Researcher: The target is an OmpR-family DNA-binding response regulator from Hyphomicrobiales, possibly a single domain of it. The site spans a helical face and neighbouring loops, and the binder is a nanobody, numbered sequentially along its chain.

Target: MPNTLQNLNILIVEDEVITAMDVAATVEYAGGTVLGPCNSVQDALDLIEHNTIHAAILDVNLRDGDVWPLLERLRAHGIFVIVYSSAGLPKEMTKRHPGLSFFHKPMPHAVLARALINAF

Starting binder: QVQLQESGGGLVQAGGSLRLSCAASGQTDSIRFTGWFRQAPGKEREFVALIWSSGVSTYYADSVQGRFTISRDNAETTVYLQMNSLKPEDTAVYYCAADPYERGRGPTWVDYWGQGTQVTVSS

Structure prediction before any mutation:
């Protein structure tokens, strides 16, 4: 059983600066490599285009657009996605993405790190 | 160790502009992000702007969004804060900080802070 995120590239998409720092620190303390953090859908798409990504942590509350097309692109590429949000998922999105990992803010760092580690 | 030196502060009339610089020296390769914070007399220090080392992501406090721009030079050793449309409420000591994060458990991110530069905006 792996105990770390070593050799894993984790994309972080989050527009609130304190949360972005917290999640980035969580990934690094578990040994992972942070891509981003980025605060826009376009920046996330650019990172996806130019990098190998093993997992992503997405906030649904982005200022520049709808994160749901980004979620669909990541899942189509087999990338493990955690949605990390202070808001709930819309019921339609829960139906379209059964089994989607969702964590409500705030979450202890260890729980978020464990969820990532358990996916690999 | 990292050392940070701010410059570019001064007195400016409301509506004017200033550009602050933060020069980093020492073991700068491990810095993840650089930010600007400010503290007015009698107030707590508050976040202004932050840029991640990749140069892709910038973050701004709501009070400065659209007026201030954070950027960095090609060598990634100097970070700038361009401040436009200045208001008397922007009067403060402005601090540059590298990796200003104090919440971690386990391996600790070490933060570094400059000495501060005064910005005074007169009506």
């Amino acid at each position: 059983m792996p105990n770390t995120l070593q050799n894993l590239n984790i994309l972080i998409v989050e527009d609130e600066v304190i949360t972005a720092m917290d999640v980035a620190a969580t990934v690094e303390y578990a040994g992972g490599t942070v891509l981003g953090p980025c605060n826009s859908v376009q920046d996330a798409l650019d990172l996806i285009e130019h990098n190998t990504i093993h997992a992503a942590i997405l906030d649904v509350n982005l200022r520049d657009g709808d994160v749901w097309p980004l979620l669909e692109r990541l899942r189509a590429h087999g990338i493990f996605v955690i949605v990390y949000s202070s808001a709930g998922l819309p019921k339609e999105m829960t139906k379209r993405h059964p089994g989607l990992s969702f964590f409500h803010k705030p979450m202890p760092h260890a729980v978020l790190a464990r969820a990532l580690i358990n996916a690999f | 160790q990292v050392q940070l030196q701010e410059s570019g502060g001064g007195l400016v009339q409301a509506g004017g502009s200033l550009r602050l610089s933060c020069a980093a020296s020492g073991q700068t390769d491990s810095i993840r992000f650089t930010g600007w914070f400010r503290q007015a007399p009698g107030k707590e220090r508050e976040f202004v702007a932050l840029i991640w080392s990749s140069g892709v992501s910038t973050y701004y406090a709501d009070s400065v969004q659209g007026r201030f721009t954070i950027s960095r030079d090609n060598a990634e050793t100097t970070v700038y804060l361009q401040m436009n449309s200045l208001k008397p409420e922007d009067t403060a000591v402005y601090y540059c900080a590298a990796d200003p994060y104090e919440r971690g458990r386990g391996p600790t991110w070490v933060d570094y802070w400059g000495q501060g530069t005064q910005v005074t905006v007169s009506s």

Modeller: All structures here are computed, and every effect on binding comes from a calculation rather than an experiment. Each step is compared with the incumbent, the best design so far.

Researcher: Do D99->Y and G104->A, both in CDR3, damage the interface?

Modeller: No, predicted binding benefits, and both are kept. D99 has no steady contact, whereas Y99 packs on target M21, plausibly a good nonpolar partner for a ring. Position 104 makes no lasting contact either way. Binder Y101 also shifts from target M21 and D22 to E28 and Y29, so neither substitution can take sole credit.

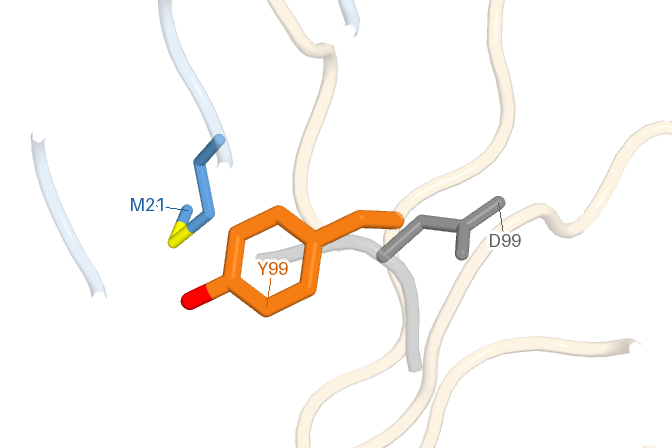
D99->Y beside target M21, with the old side chain gray, the new one orange and target residues blue, as in all close-ups. Each close-up shows one of several predicted models, with close polar atoms joined by dashes; a bond that most other predictions lack is treated as absent in the text.

Researcher: How does the variant with W52->G in CDR2 and W109->Y in CDR3 fare?

Modeller: Far worse, with no reliable binding arrangement predicted. W52 covers target A24, V34, G36 and P37 and hydrogen-bonds to the G36 backbone. W109 lies against target M21, A24 and A25 and bonds to the M21 backbone. Glycine probably leaves a nonpolar patch bare, but this step cannot separate the substitutions.

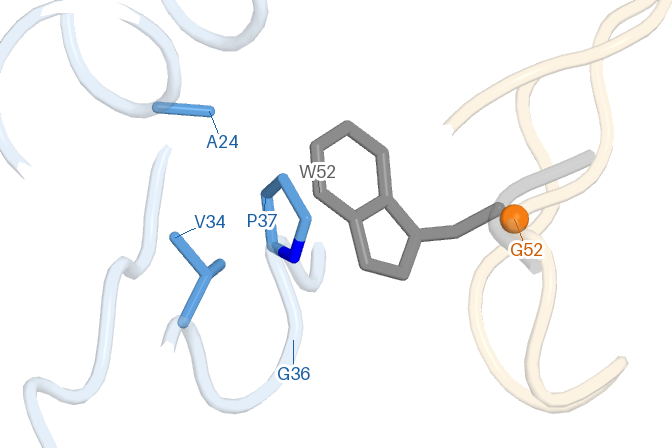
W52->G laid onto the earlier pose, with target A24, V34, G36 and P37.

Researcher: What happens to affinity with W109->Y and D111->A in CDR3?

Modeller: Predicted affinity rises, giving a new incumbent. Y109 gives up the backbone bond but still covers target M21, A24 and A25, and adds packing and a hydrogen bond with E28. Position 111 has no steady contact, though removing its charge may help near this acidic surface. Since tyrosine is tolerated here, W52->G looks the likelier cause of the previous collapse.

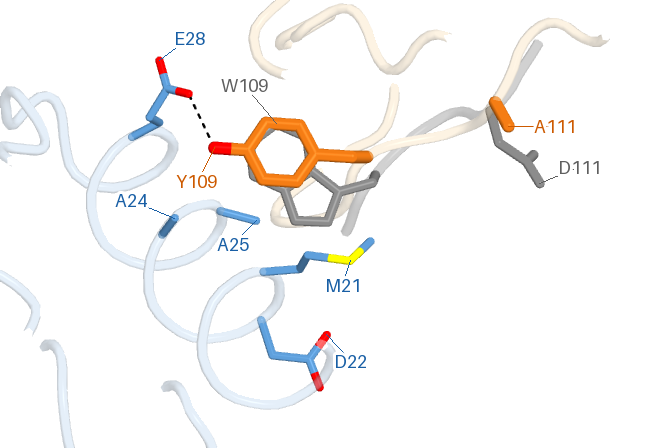
W109->Y and D111->A, with target M21, D22, A24, A25 and E28.

Researcher: Which binds more tightly, the incumbent or the CDR3 variant P107->L?

Modeller: The incumbent, in the predictions. P107 rests on target Y29, and leucine keeps that contact while reaching T26. The added contact doesn't explain the decline; perhaps proline's rigid ring helps shape the loop.

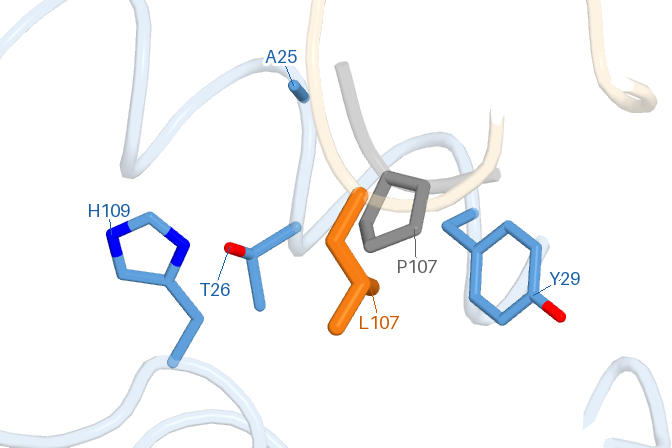
P107->L, with target A25, T26, Y29 and H109.

Researcher: Do W52->S and Y101->L harm the interface?

Modeller: Yes, binding likely suffers. W52 packs on target A24 and P37, while Y101 packs on E28 and hydrogen-bonds to the Y29 backbone. Neither replacement keeps a steady contact. Serine may be too small and polar for its patch, and leucine lacks tyrosine's hydroxyl, but their separate costs are unknown.

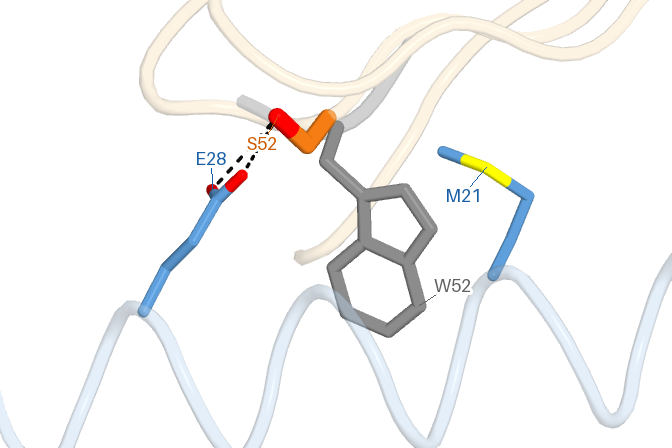
W52->S, with the old binder laid onto the new pose and target M21 and E28 drawn.

Researcher: How does S57->I in CDR2 fare when paired with P107->L?

Modeller: Far worse, as modelled. S57 hydrogen-bonds to the backbone of target P37, whereas isoleucine only presses against C38 and D43. L107 again touches target T26 and Y29. That substitution costs less alone, which suggests isoleucine adds harm by putting a bulky nonpolar group where a hydroxyl fits.

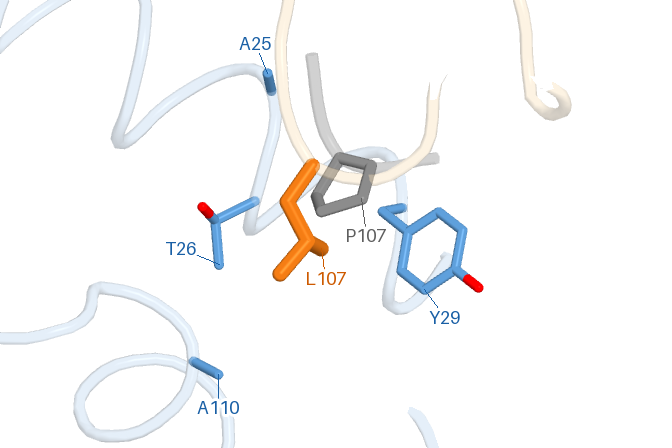
P107->L, with target A25, T26, Y29 and A110.

Researcher: What do Y59->T in CDR2 and R103->M in CDR3 do to affinity?

Modeller: Predicted affinity falls sharply, and no convincing complex emerges. Y59 hydrogen-bonds to the backbone of target E14 and nestles among D15, E16, V17, A20 and N39. R103 bonds to the backbone of target Y29. Threonine is probably too short to fill tyrosine's place, and methionine lacks arginine's hydrogen-bond donors, so either could be responsible.

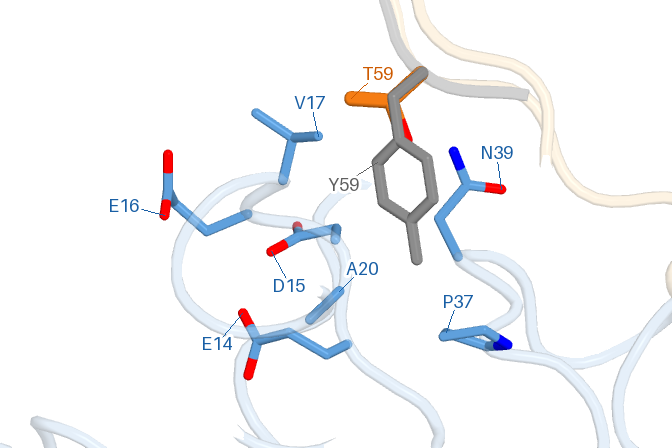
Y59->T laid onto the earlier pose, with target E14, D15, E16, V17, A20, P37 and N39.

Researcher: Compare the incumbent with Y101->K plus Y109->L. Which binds more tightly?

Modeller: The incumbent, by a wide predicted margin. K101 still touches target E28 but loses the bond to the Y29 backbone. L109 retains only target M21, giving up A24, A25 and the hydrogen bond to E28. Binder R103 loses its backbone bond too. Together, the tyrosines seem to supply both broad packing and well-placed polar groups.

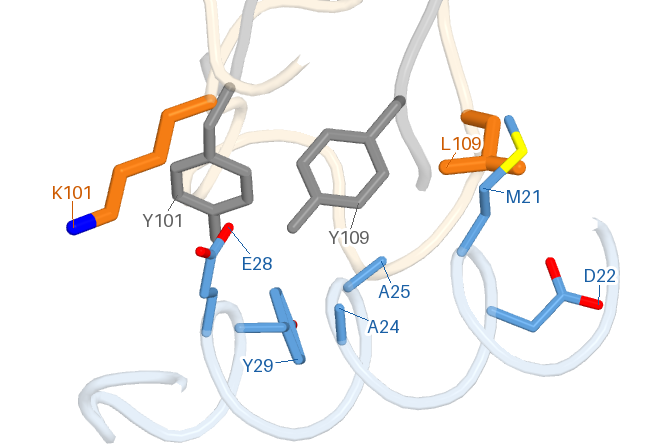
Y109->L and Y101->K, with target M21, D22, A24, A25, E28 and Y29.

Researcher: Do R32->N in CDR1 and L50->H in CDR2 damage the interface?

Modeller: Yes, severely: the prediction finds no dependable placement. R32 forms a salt bridge with target E28, which neutral asparagine cannot reproduce. L50 sits against target V17, a nonpolar neighbour that may suit histidine poorly. Either change could account for the result.

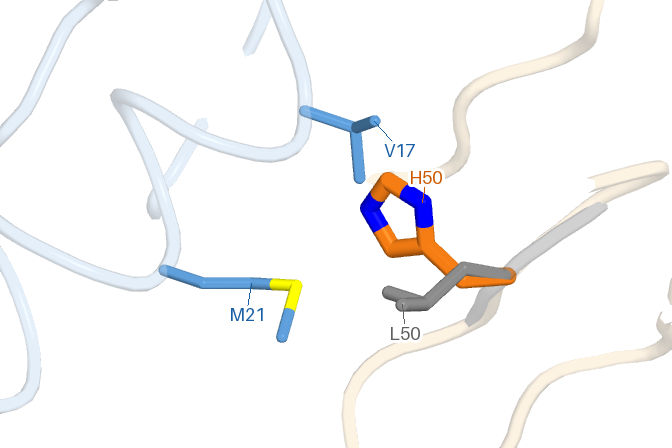
L50->H laid onto the earlier pose, with target V17 and M21.

Researcher: How does W52->V fare?

Modeller: It is predicted to fare better and becomes the incumbent. Valine lets go of target A24 but keeps P37. Meanwhile, binder F33 gains packing on target P37, binder L50 on M21, and binder S57 on C38. A compact nonpolar side chain may let these neighbours settle closer while offering packing that glycine and serine lack.

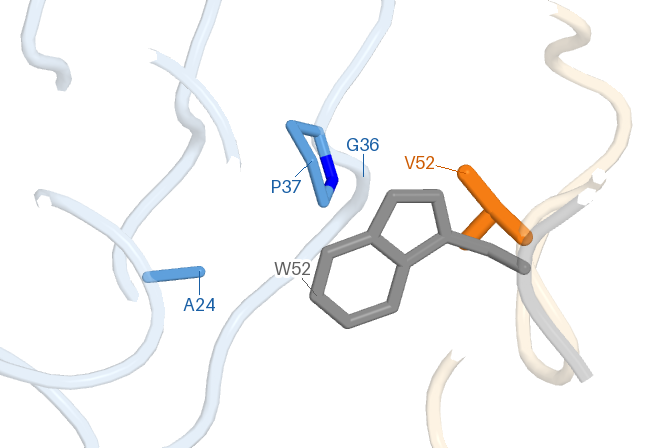
W52->V, with target A24, G36 and P37.

Researcher: What happens to affinity with R32->D?

Modeller: Predicted affinity drops steeply. The salt bridge to target E28 disappears, and the binder adopts another orientation, in which D32 pairs with target R114. Repulsion between aspartate and E28 plausibly disfavors the original arrangement, and the new bridge does not compensate.

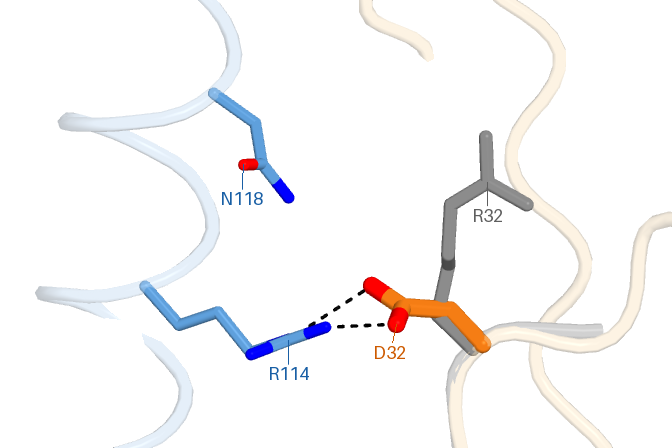
R32->D, with the old binder laid onto the new pose and target R114 and N118 drawn.

Researcher: Which binds more tightly, the incumbent or the CDR3 variant with A104->G and T108->G?

Modeller: The incumbent is predicted to be much tighter. Position 104 has no steady contact, and position 108 only grazes target A25, before and after. However, binder R103 loses both its packing and its backbone hydrogen bond with target Y29. The glycines may loosen the loop that positions it.

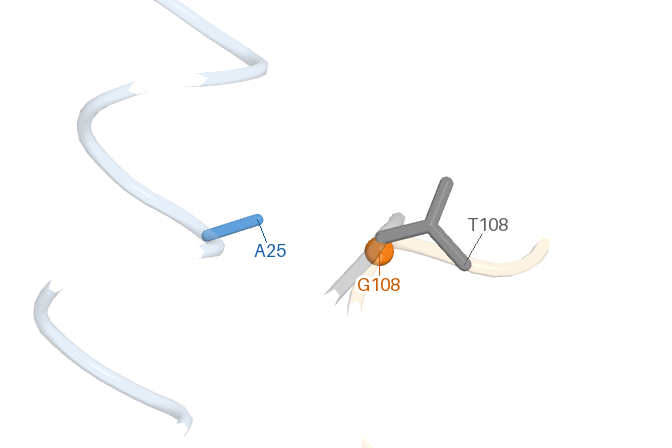
T108->G beside target A25.

Researcher: Does Y59->F hurt the interface?

Modeller: Yes, binding likely suffers. Phenylalanine keeps the packing on target D15, V17, A20 and N39 and adds P37, but loses the hydrogen bond to the E14 backbone. Binder S57 gains bonds to target N39 without making up the difference. Only a hydroxyl is removed, which suggests its bond matters.

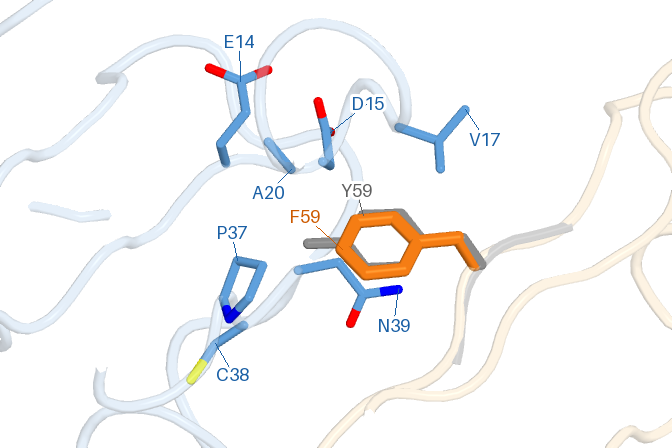
Y59->F, with target E14, D15, V17, A20, P37, C38 and N39.

Researcher: How does F33->L in CDR1 fare together with L50->V?

Modeller: Far worse in the prediction, and the binder sits differently. F33 packs on target M21 and P37, whereas L33 meets M21 and D22. L50 spans target V17 and M21, whereas V50 keeps only M21. Shrinking both probably underfills the nonpolar centre of the interface.

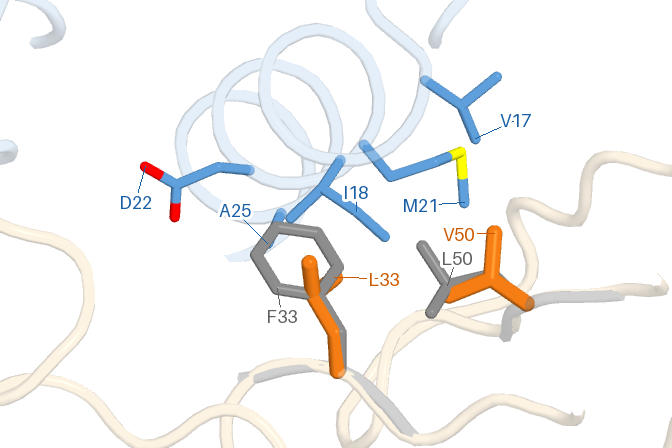
F33->L and L50->V, with the old binder laid onto the new pose and target V17, I18, M21, D22 and A25 drawn.

Researcher: What does Y59->H do to affinity?

Modeller: Predicted affinity falls heavily, and the binder is reoriented. Histidine loses tyrosine's bond to target E14 and its packing on D15, A20 and N39. It touches V17, M21 and P37, bonding to the P37 backbone instead. Its shorter, more polar ring apparently cannot match tyrosine's reach and packing.

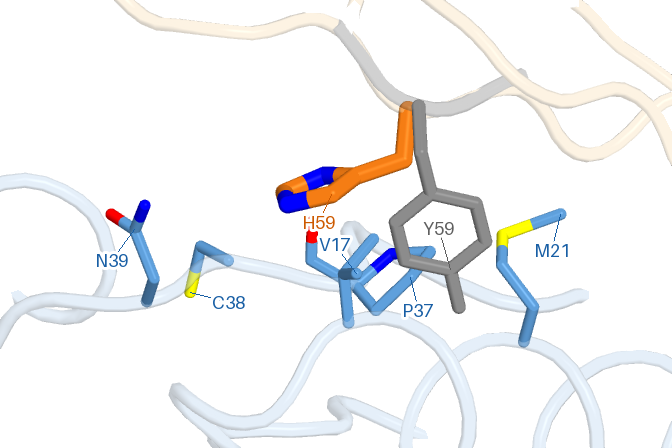
Y59->H, with the old binder laid onto the new pose and target V17, M21, P37, C38 and N39 drawn.

Researcher: Which design comes out best overall?

Modeller: The one carrying W52->V, D99->Y, G104->A, W109->Y and D111->A. Its interface is confidently modelled, and its predicted binding is far better than that of the starting design.

Final binder: QVQLQESGGGLVQAGGSLRLSCAASGQTDSIRFTGWFRQAPGKEREFVALIVSSGVSTYYADSVQGRFTISRDNAETTVYLQMNSLKPEDTAVYYCAAYPYERARGPTYVAYWGQGTQVTVSS

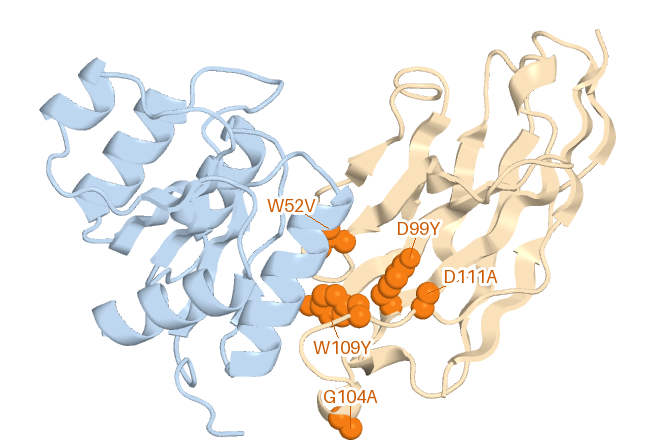
The final complex, with the target pale blue, the binder pale orange and side chains that differ from the start as orange spheres.

Researcher: What does this target want from a binder?

Modeller: The predictions favor a well-filled nonpolar centre, with binder F33, F47, L50 and Y99 covering target V17, M21 and P37, and compact valine preferred over tryptophan at 52. On one side, they favor tyrosine at binder 59, for its ring and its bond to the target E14 backbone, and a small polar residue at 57. On the other, they favor positive R32 and hydrogen-bonding Y109 against target E28, with binder Y101, R103 and P107 around target E28 and Y29.

They disfavor a negative charge at binder 32, replacing Y59, and trading P107 for leucine. Paired substitutions also argue, less specifically, against shrinking the central side chains at 33 and 50 together, putting glycine or serine at 52, replacing the tyrosines at 101 and 109, or loosening CDR3 with glycines.